# Mutating a minibinder against a bacterial response regulator receiver domain

The target is a bacterial response regulator receiver domain-containing protein.

Target sequence: MDRTPLILLAERDPYAADFTEHFLRTEGYEVNRVLSAEDALTSAAENPPDVVVVDLLISGANGQRLCSQLLERTRAAVIAISSLASAEAAYSVGAAAFLQKPIEPLELVTEVQKMLNPDAPYPEGKQP

Starting binder sequence: SEEEYIERYFDYIERELDNIKEIFKEEFGEEESEKFDRRVAEKKRKLRRLRRRFRAYPRGELRSLVVKLAREEVQEMERERERRRRRRRRRR

Predicted starting complex, target first:
């Protein structure tokens, strides 16, 4: 039995969260959605995710710390997202990818697929 | 539906412009934000025109293009903010 991949989405903005969750679910993933760094850590401990998508602005200056804490406490890869052009900040704390908001949906799913299948060629083109 | 997807994306895009405006104001203060706010308002009007055009002539192929065009407007505002931040950082 193959488990449905679980994505933890840590995003405070309800419009960004609604769109992103909706899109990820239509791609076939389970999504746990949290609005704060504290809830992200609690959710990750209770339901270990396969991939985490973290808005670096979720706790203001604490988004980088949240990435570090999640990487330390889970096996999940972290995709950092931000309204700001913050790739340097994201990679400095070990994020596997950075996506600048507004998220391009196909870029997001491509990065999630890379995190779930690190040895597979990307892009695969198509798959059911 | 494709219409629902695009409507959600436009809502998200307009909110993101507001988020960047708020970040700029927090970083640089109310006085310095006046011109930036006017540019954001201009971008919002442009996005609303694009949204109305999509509603009038929805096509699946246009979804990708509409997303890219709308996203570009927001990213231009963030690039402007980042350039301003880098100038201040060099002076400090």

All structures and binding outcomes here are computational predictions, and none has been measured.

## Round 1: p.Tyr5Glu

What happens when Tyr5, in the binder's first helix, becomes glutamate?

Predicted binding is about the same, so the starting design remains the reference, the best design so far. Tyr5 rests against target Phe19, Phe23 and Pro105. Glutamate gives up these contacts but hydrogen bonds to target His22, while binder Arg8 reaches target Phe19 and binder Tyr12 reaches target Ile103. The gains plausibly offset the losses.

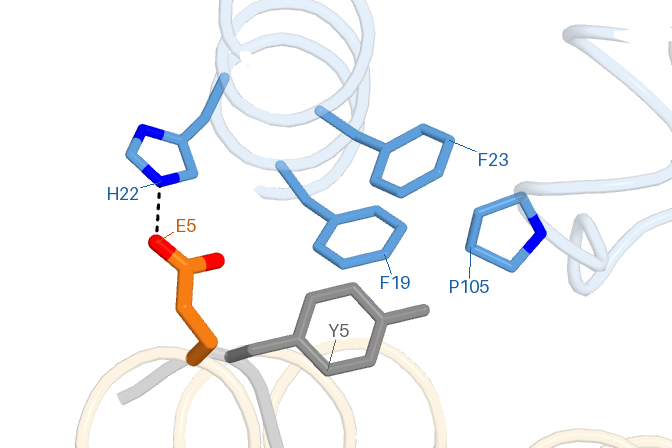
The p.Tyr5Glu site with target Phe19, His22, Phe23 and Pro105, showing the old side chain in gray, the new in orange and target residues in blue. Dashes in these pictures mark polar contacts in a single prediction; the discussion ignores those that don't recur across predictions.

## Round 2: p.Arg15Glu

How does reversing the charge at position 15 of the same helix affect the binder?

Predicted binding is far weaker, and the mutation is dropped. Arg15 lies against target Tyr15 and forms a salt bridge with target Asp13. With glutamate, the binder has no reliably modelled placement. Repulsion from Asp13 is a likely cause.

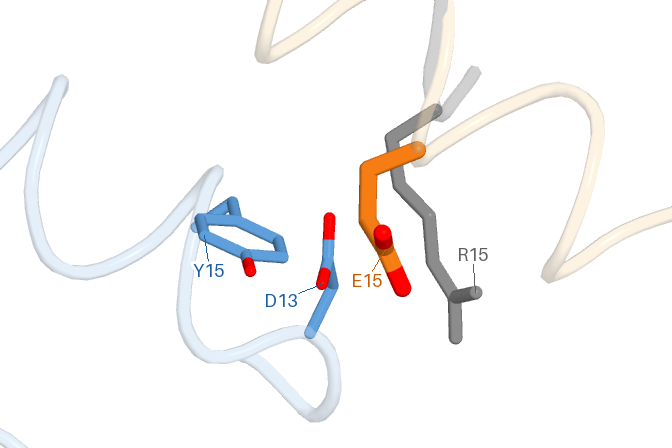
The p.Arg15Glu site with target Asp13 and Tyr15.

## Round 3: p.Arg8Leu

What does leucine do in place of Arg8, also in the first helix?

It is predicted to be helpful, and this design becomes the reference. Arginine contacts only target His22, whereas leucine touches both His22 and Phe19. A compact hydrocarbon side chain probably suits these rings better than a long, charged one.

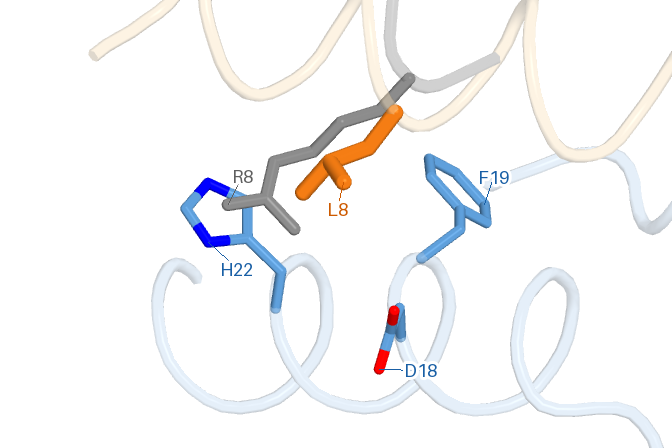
The p.Arg8Leu site with target Asp18, Phe19 and His22.

## Round 4: p.Tyr12Phe

How does the binder respond when Tyr12, midway along the first helix, loses its hydroxyl?

The design ranks far lower, so Tyr12 stays. Tyrosine sits among target Tyr15, Ala16, Phe19 and Pro102 and hydrogen bonds to the backbone of target Ile103. Phenylalanine loses that bond and the Tyr15 contact. Binder Tyr9 also loses its own bond to the Ile103 backbone and its contact with target Pro105. The hydroxyl appears to secure the helix against this target loop.

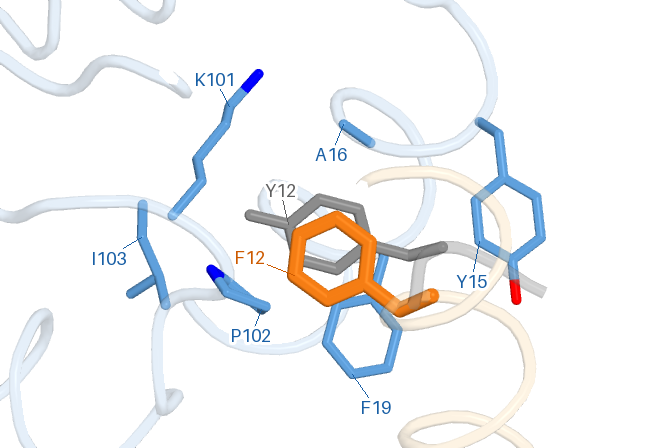
The p.Tyr12Phe site with target Tyr15, Ala16, Phe19, Pro102 and Ile103.

## Round 5: p.Tyr12Leu

What about an aliphatic side chain at binder position 12?

Leucine is predicted to bind far worse and is not kept. No dependable binding arrangement emerges, so the new contacts cannot be read. Like phenylalanine, leucine cannot donate the hydrogen bond to target Ile103, and it also lacks a ring to lay against target Phe19 and Pro102.

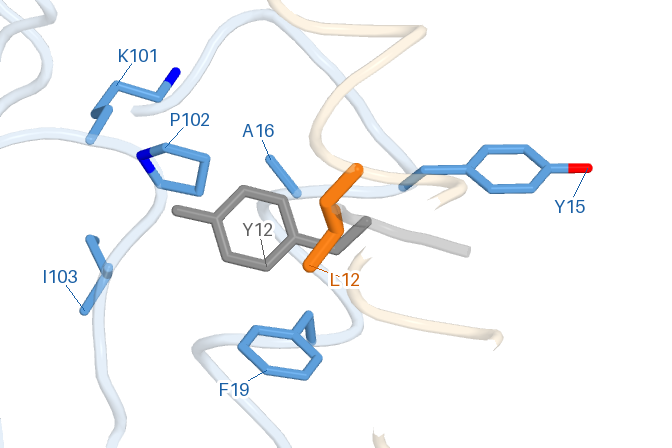
The p.Tyr12Leu site with target Ala16, Phe19, Pro102 and Ile103.

## Round 6: p.Arg15Ser

How does a small, neutral serine compare with binder Arg15?

It is expected to enhance affinity greatly, and the reference now carries both Leu8 and Ser15. Serine replaces the salt bridge to target Asp13 with a hydrogen bond and still touches target Tyr15. In the third helix, binder Val67 gains contact with target Glu104, while binder Glu78 lets go of target Leu84 and the Ala85 backbone.

Taken with round 2, this suggests that the site favors a short hydrogen bond donor and needs no positive charge, although the contacts alone do not explain the size of the gain.

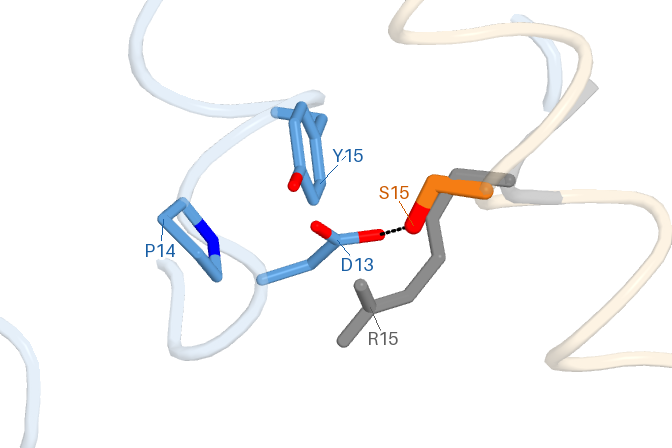
The p.Arg15Ser site with target Asp13, Pro14 and Tyr15.

## Round 7: p.Ile20Leu

Does swapping Ile20 for its isomer matter in the binder's first helix?

The swap is predicted to be harmless but no improvement, and the reference stands. Isoleucine has no consistent contact with the target, and leucine only grazes target Ser83. Binder Glu78 and Arg81 gain contact with target Leu84, to no evident benefit. The position seems peripheral to the interface.

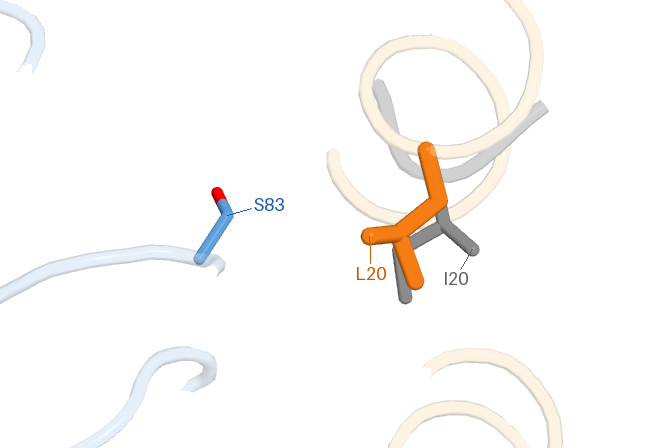
The p.Ile20Leu site with target Ser83.

## Round 8: p.Tyr5Phe

What follows from removing the hydroxyl of binder Tyr5?

The mutation is expected to reduce affinity sharply and is discarded. Phenylalanine keeps tyrosine's contacts with target Phe19 and Phe23 and adds Pro105, while binder Tyr12 gains target Tyr15. These contacts do not explain the drop. Since glutamate is tolerated in round 1, a polar tip may matter here, but that round uses an earlier reference.

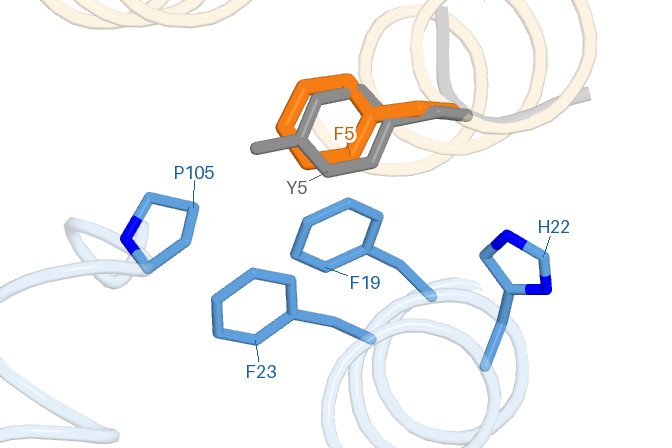
The p.Tyr5Phe site with target Phe19, His22, Phe23 and Pro105.

## Round 9: p.Gln75Leu

What is the effect of leucine at position 75, in the binder's third helix?

Predicted binding is essentially unchanged, so Gln75 is retained. Glutamine makes no lasting target contact. Leucine reaches target Gln100, and binder Arg71 gains a hydrogen bond to that residue's backbone. Additions at this edge of the site apparently count for little.

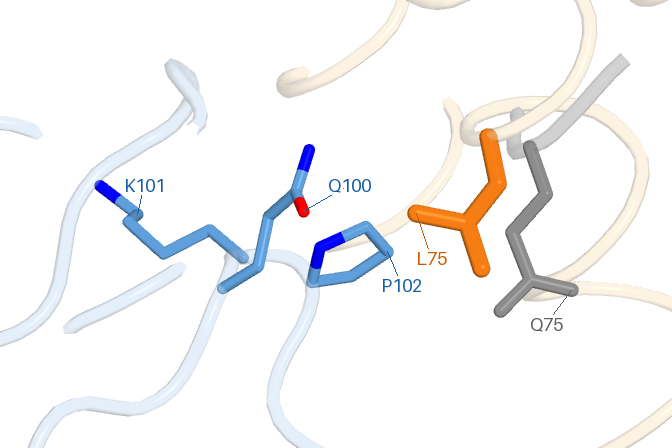
The p.Gln75Leu site with target Gln100, Lys101 and Pro102.

## Round 10: p.Ser1Gly

Does it matter whether the binder begins with serine or glycine?

The two designs rank about equally, and the reference is unchanged. Neither residue engages the target from this terminal loop, which fits the neutral result. Binder Val67 loses contact with target Glu104 at no apparent cost.

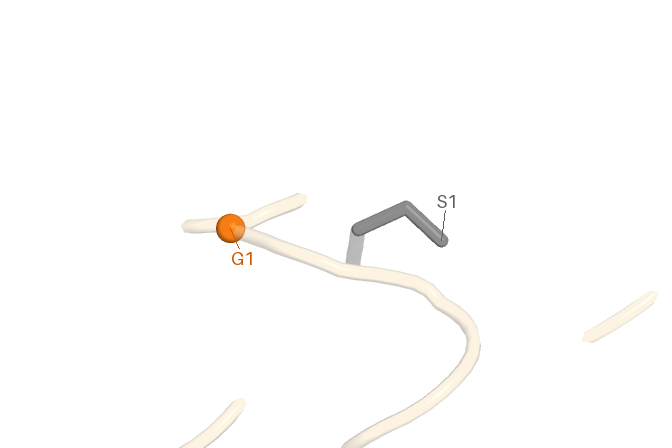
The p.Ser1Gly site, with the old binder overlaid on the new pose and no target residue near enough to draw.

## Round 11: p.Ser64Met

How does the design fare with methionine replacing Ser64 in the third helix?

It is predicted to bind worse, so serine stays. Neither side chain holds a contact with the target, yet the interface shifts. Binder Arg63 gains target Pro105 and Leu106, and binder Tyr12 gains target Tyr15. However, binder Tyr9 loses its bond to the target Ile103 backbone, and binder Arg71 loses contact with target Glu104. The harm is probably indirect, with the larger side chain altering how the helices sit.

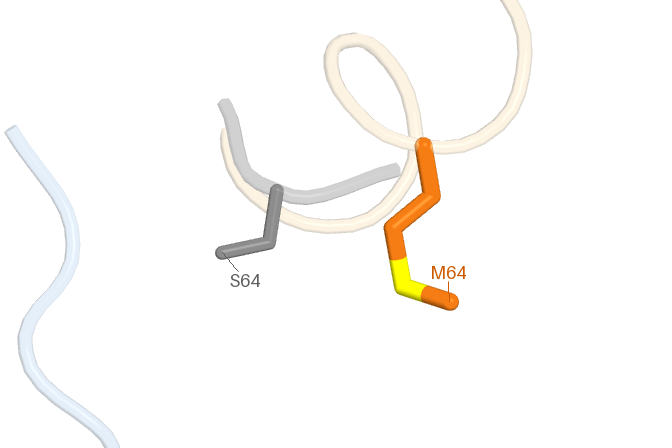
The p.Ser64Met site, with the old binder overlaid on the new pose and no target residue close enough to show.

## Round 12: p.Tyr12Leu

What does leucine at binder position 12 do now that Ser15 is present?

Predicted binding is again far weaker, and tyrosine is kept. This time the contacts can be read. Leucine still touches target Ala16, Phe19 and Pro102, but loses Lys101, Ile103 and the backbone hydrogen bond. Binder Glu4 also leaves target His22.

A new salt bridge from binder Arg71 to target Glu107 and restored contacts from binder Glu78 to target Leu84 and Ala85 do not compensate. Every replacement of Tyr12 removes the hydroxyl, which points to its bond as an anchor.

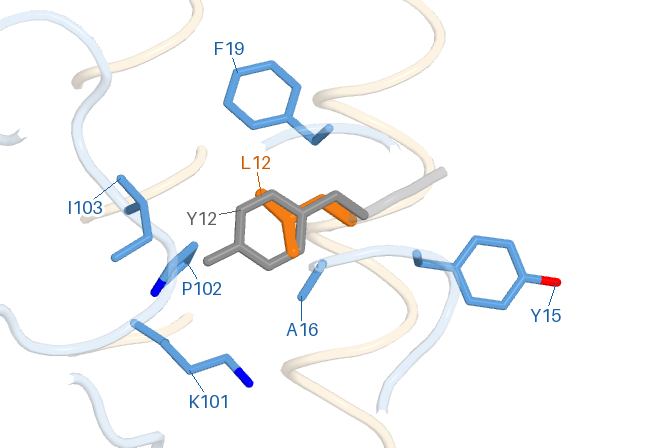
The p.Tyr12Leu site with target Ala16, Phe19, Lys101, Pro102 and Ile103.

## Round 13: p.Glu16Ser

Glu16, in the binder's first helix, lies near the like charge of target Asp13, so what happens if it becomes serine?

The change is predicted to be harmful and is set aside. Glutamate hydrogen bonds to target Ser83 and lies along target Lys101 and Pro102, while serine retains only Pro102. Binder Arg63 gains a salt bridge to target Glu104 and contact with Pro105, but binder Tyr9 loses its bond to target Ile103 and binder Arg71 leaves Glu104. Glutamate's reach and polar tip seem to outweigh any repulsion.

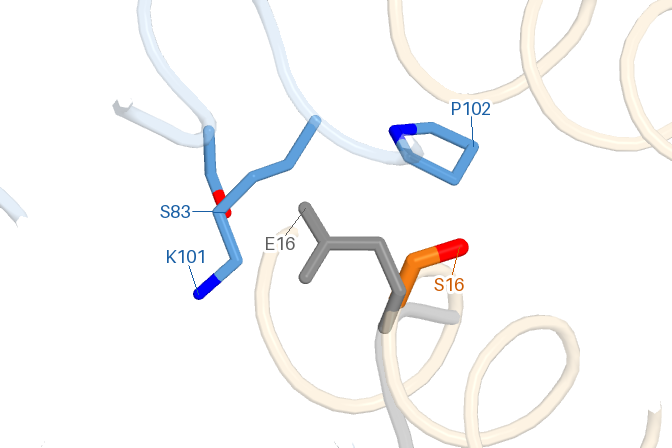
The p.Glu16Ser site with target Ser83, Lys101 and Pro102.

## Round 14: p.Arg71Lys

How does lysine compare with Arg71 in the binder's third helix?

Lysine ranks lower, and arginine remains. Both lie against target Pro102 and Glu104, but lysine trades arginine's hydrogen bond to the Pro102 backbone for salt bridges to target Glu104 and Glu107. Binder Tyr9 also loses its hold on target Ile103 and Pro105. The backbone bond may position the binder in a way that exposed charge pairs cannot.

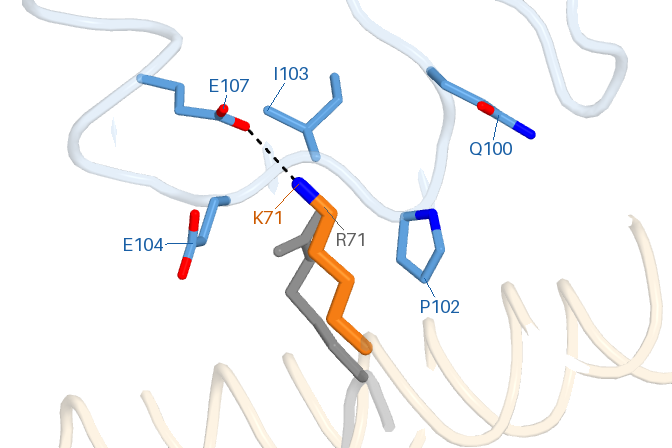
The p.Arg71Lys site with target Pro102, Ile103, Glu104 and Glu107.

## Round 15: p.Arg71Trp

And what does a large aromatic side chain do at binder position 71?

Tryptophan is predicted to bind far worse and is not adopted. It touches only target Pro102, without the backbone bond, and neither it nor binder Val67 contacts target Glu104. Losing the positive charge beside an acidic patch, as well as the bond, could explain why it fares worse than lysine.

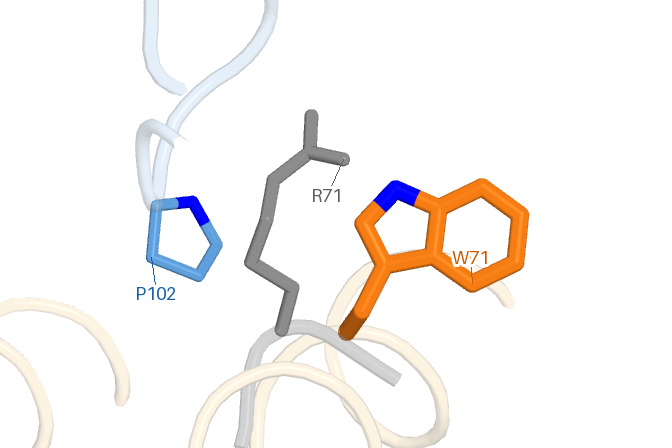
The p.Arg71Trp site with target Pro102, the old binder overlaid on the new pose.

## Round 16: p.Glu16Phe

What comes of putting phenylalanine in place of binder Glu16?

A large fall in affinity is expected, so the reference holds. The ring keeps contact with target Lys101 and Pro102 but cannot hydrogen bond to target Ser83. Binder Tyr9 loses its bond to target Ile103 and binder Val74 leaves target Pro102, although binder Arg71 gains a salt bridge to target Glu107. A bulky, nonpolar group probably fits this polar spot poorly.

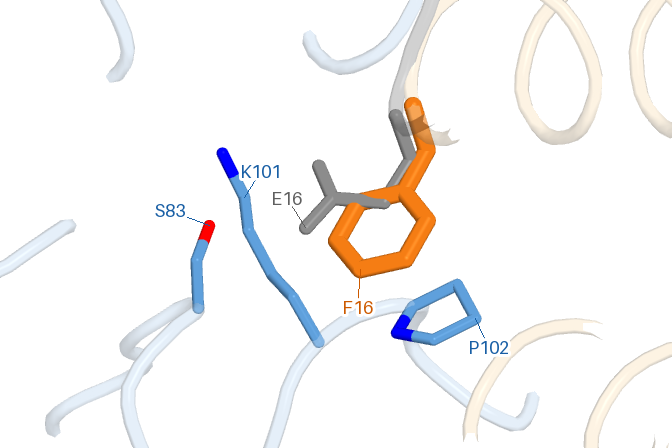
The p.Glu16Phe site with target Ser83, Lys101 and Pro102.

## Round 17: p.Ile23Arg

How does arginine behave at position 23, late in the binder's first helix?

Predicted binding is weaker, and Ile23 is kept. Isoleucine nestles against target Leu84, whereas arginine only brushes target Leu57, Ser83 and Leu84. A hydrophobic pairing seems to be exchanged for a charge with no partner.

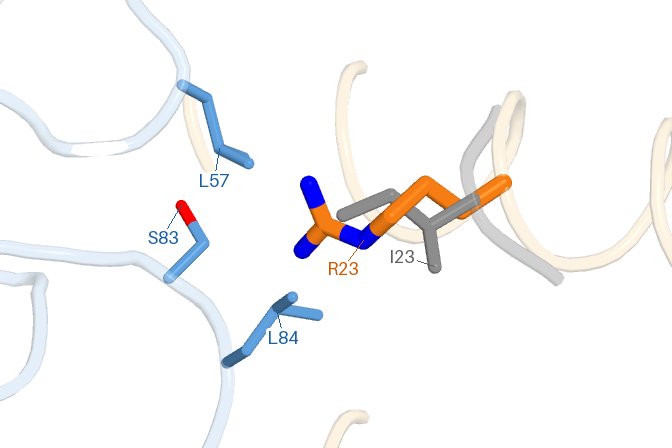
The p.Ile23Arg site with target Leu57, Ser83 and Leu84.

## Round 18: p.Glu16Trp

What is the result with tryptophan, an aromatic hydrogen bond donor, at binder position 16?

It ranks far lower and is not carried forward. Tryptophan touches target Lys101 and Pro102 and bonds to the Lys101 backbone, while binder Tyr5 gains target His22. Yet the bond to target Ser83 is gone, as it is with serine and phenylalanine. That shared loss may explain why all three rank lower, with bulk adding to the penalty for the aromatics.

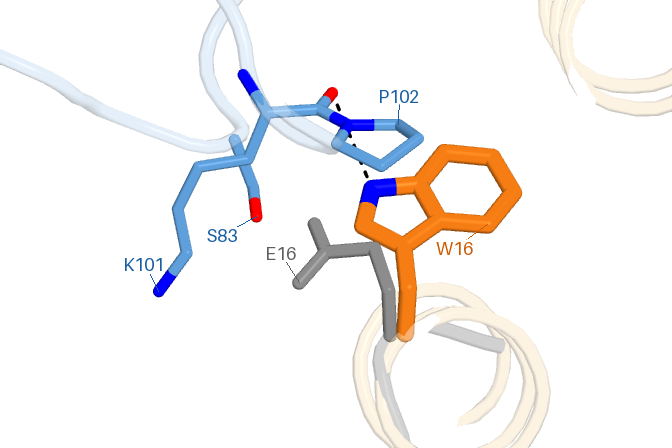
The p.Glu16Trp site with target Ser83, Lys101 and Pro102.

## The final design and what the target favors

The best design is the reference from round 6, carrying p.Arg8Leu and p.Arg15Ser. It is predicted to bind far better than the starting design, with a confidently modelled interface.

Final binder sequence: SEEEYIELYFDYIESELDNIKEIFKEEFGEEESEKFDRRVAEKKRKLRRLRRRFRAYPRGELRSLVVKLAREEVQEMERERERRRRRRRRRR

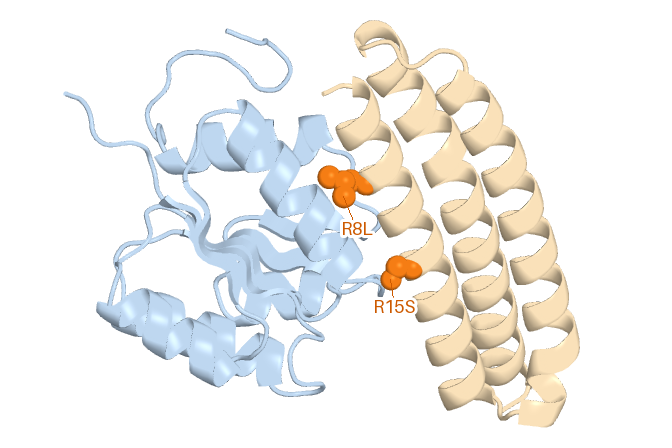
The final complex, with the target in pale blue, the binder in pale orange and the side chains of p.Arg8Leu and p.Arg15Ser as orange spheres.

The predictions favor a binder that hydrogen bonds to the backbone of the target's Pro102 to Glu104 loop. Binder position 12 needs tyrosine, bonded to target Ile103, and position 71 prefers arginine, bonded to target Pro102. Binder Tyr9 is never mutated, but its bond to target Ile103 disappears in several designs that rank lower.

Around these anchors, the predictions favor leucine at binder position 8 against target Phe19 and His22, a small donor such as serine at 15 beside target Asp13, glutamate at 16 reaching target Ser83, and hydrophobic isoleucine at 23 against target Leu84. Binder positions 1, 20 and 75 tolerate the mutations tried.

They disfavor phenylalanine at binder position 5, loss of the hydroxyl at 12, negative charge at 15, shortening at 16, aromatic bulk at 16 or 71, arginine at 23 and methionine at 64. Extra contacts and salt bridges at the margins are not predicted to make up for losing the central hydrogen bonds.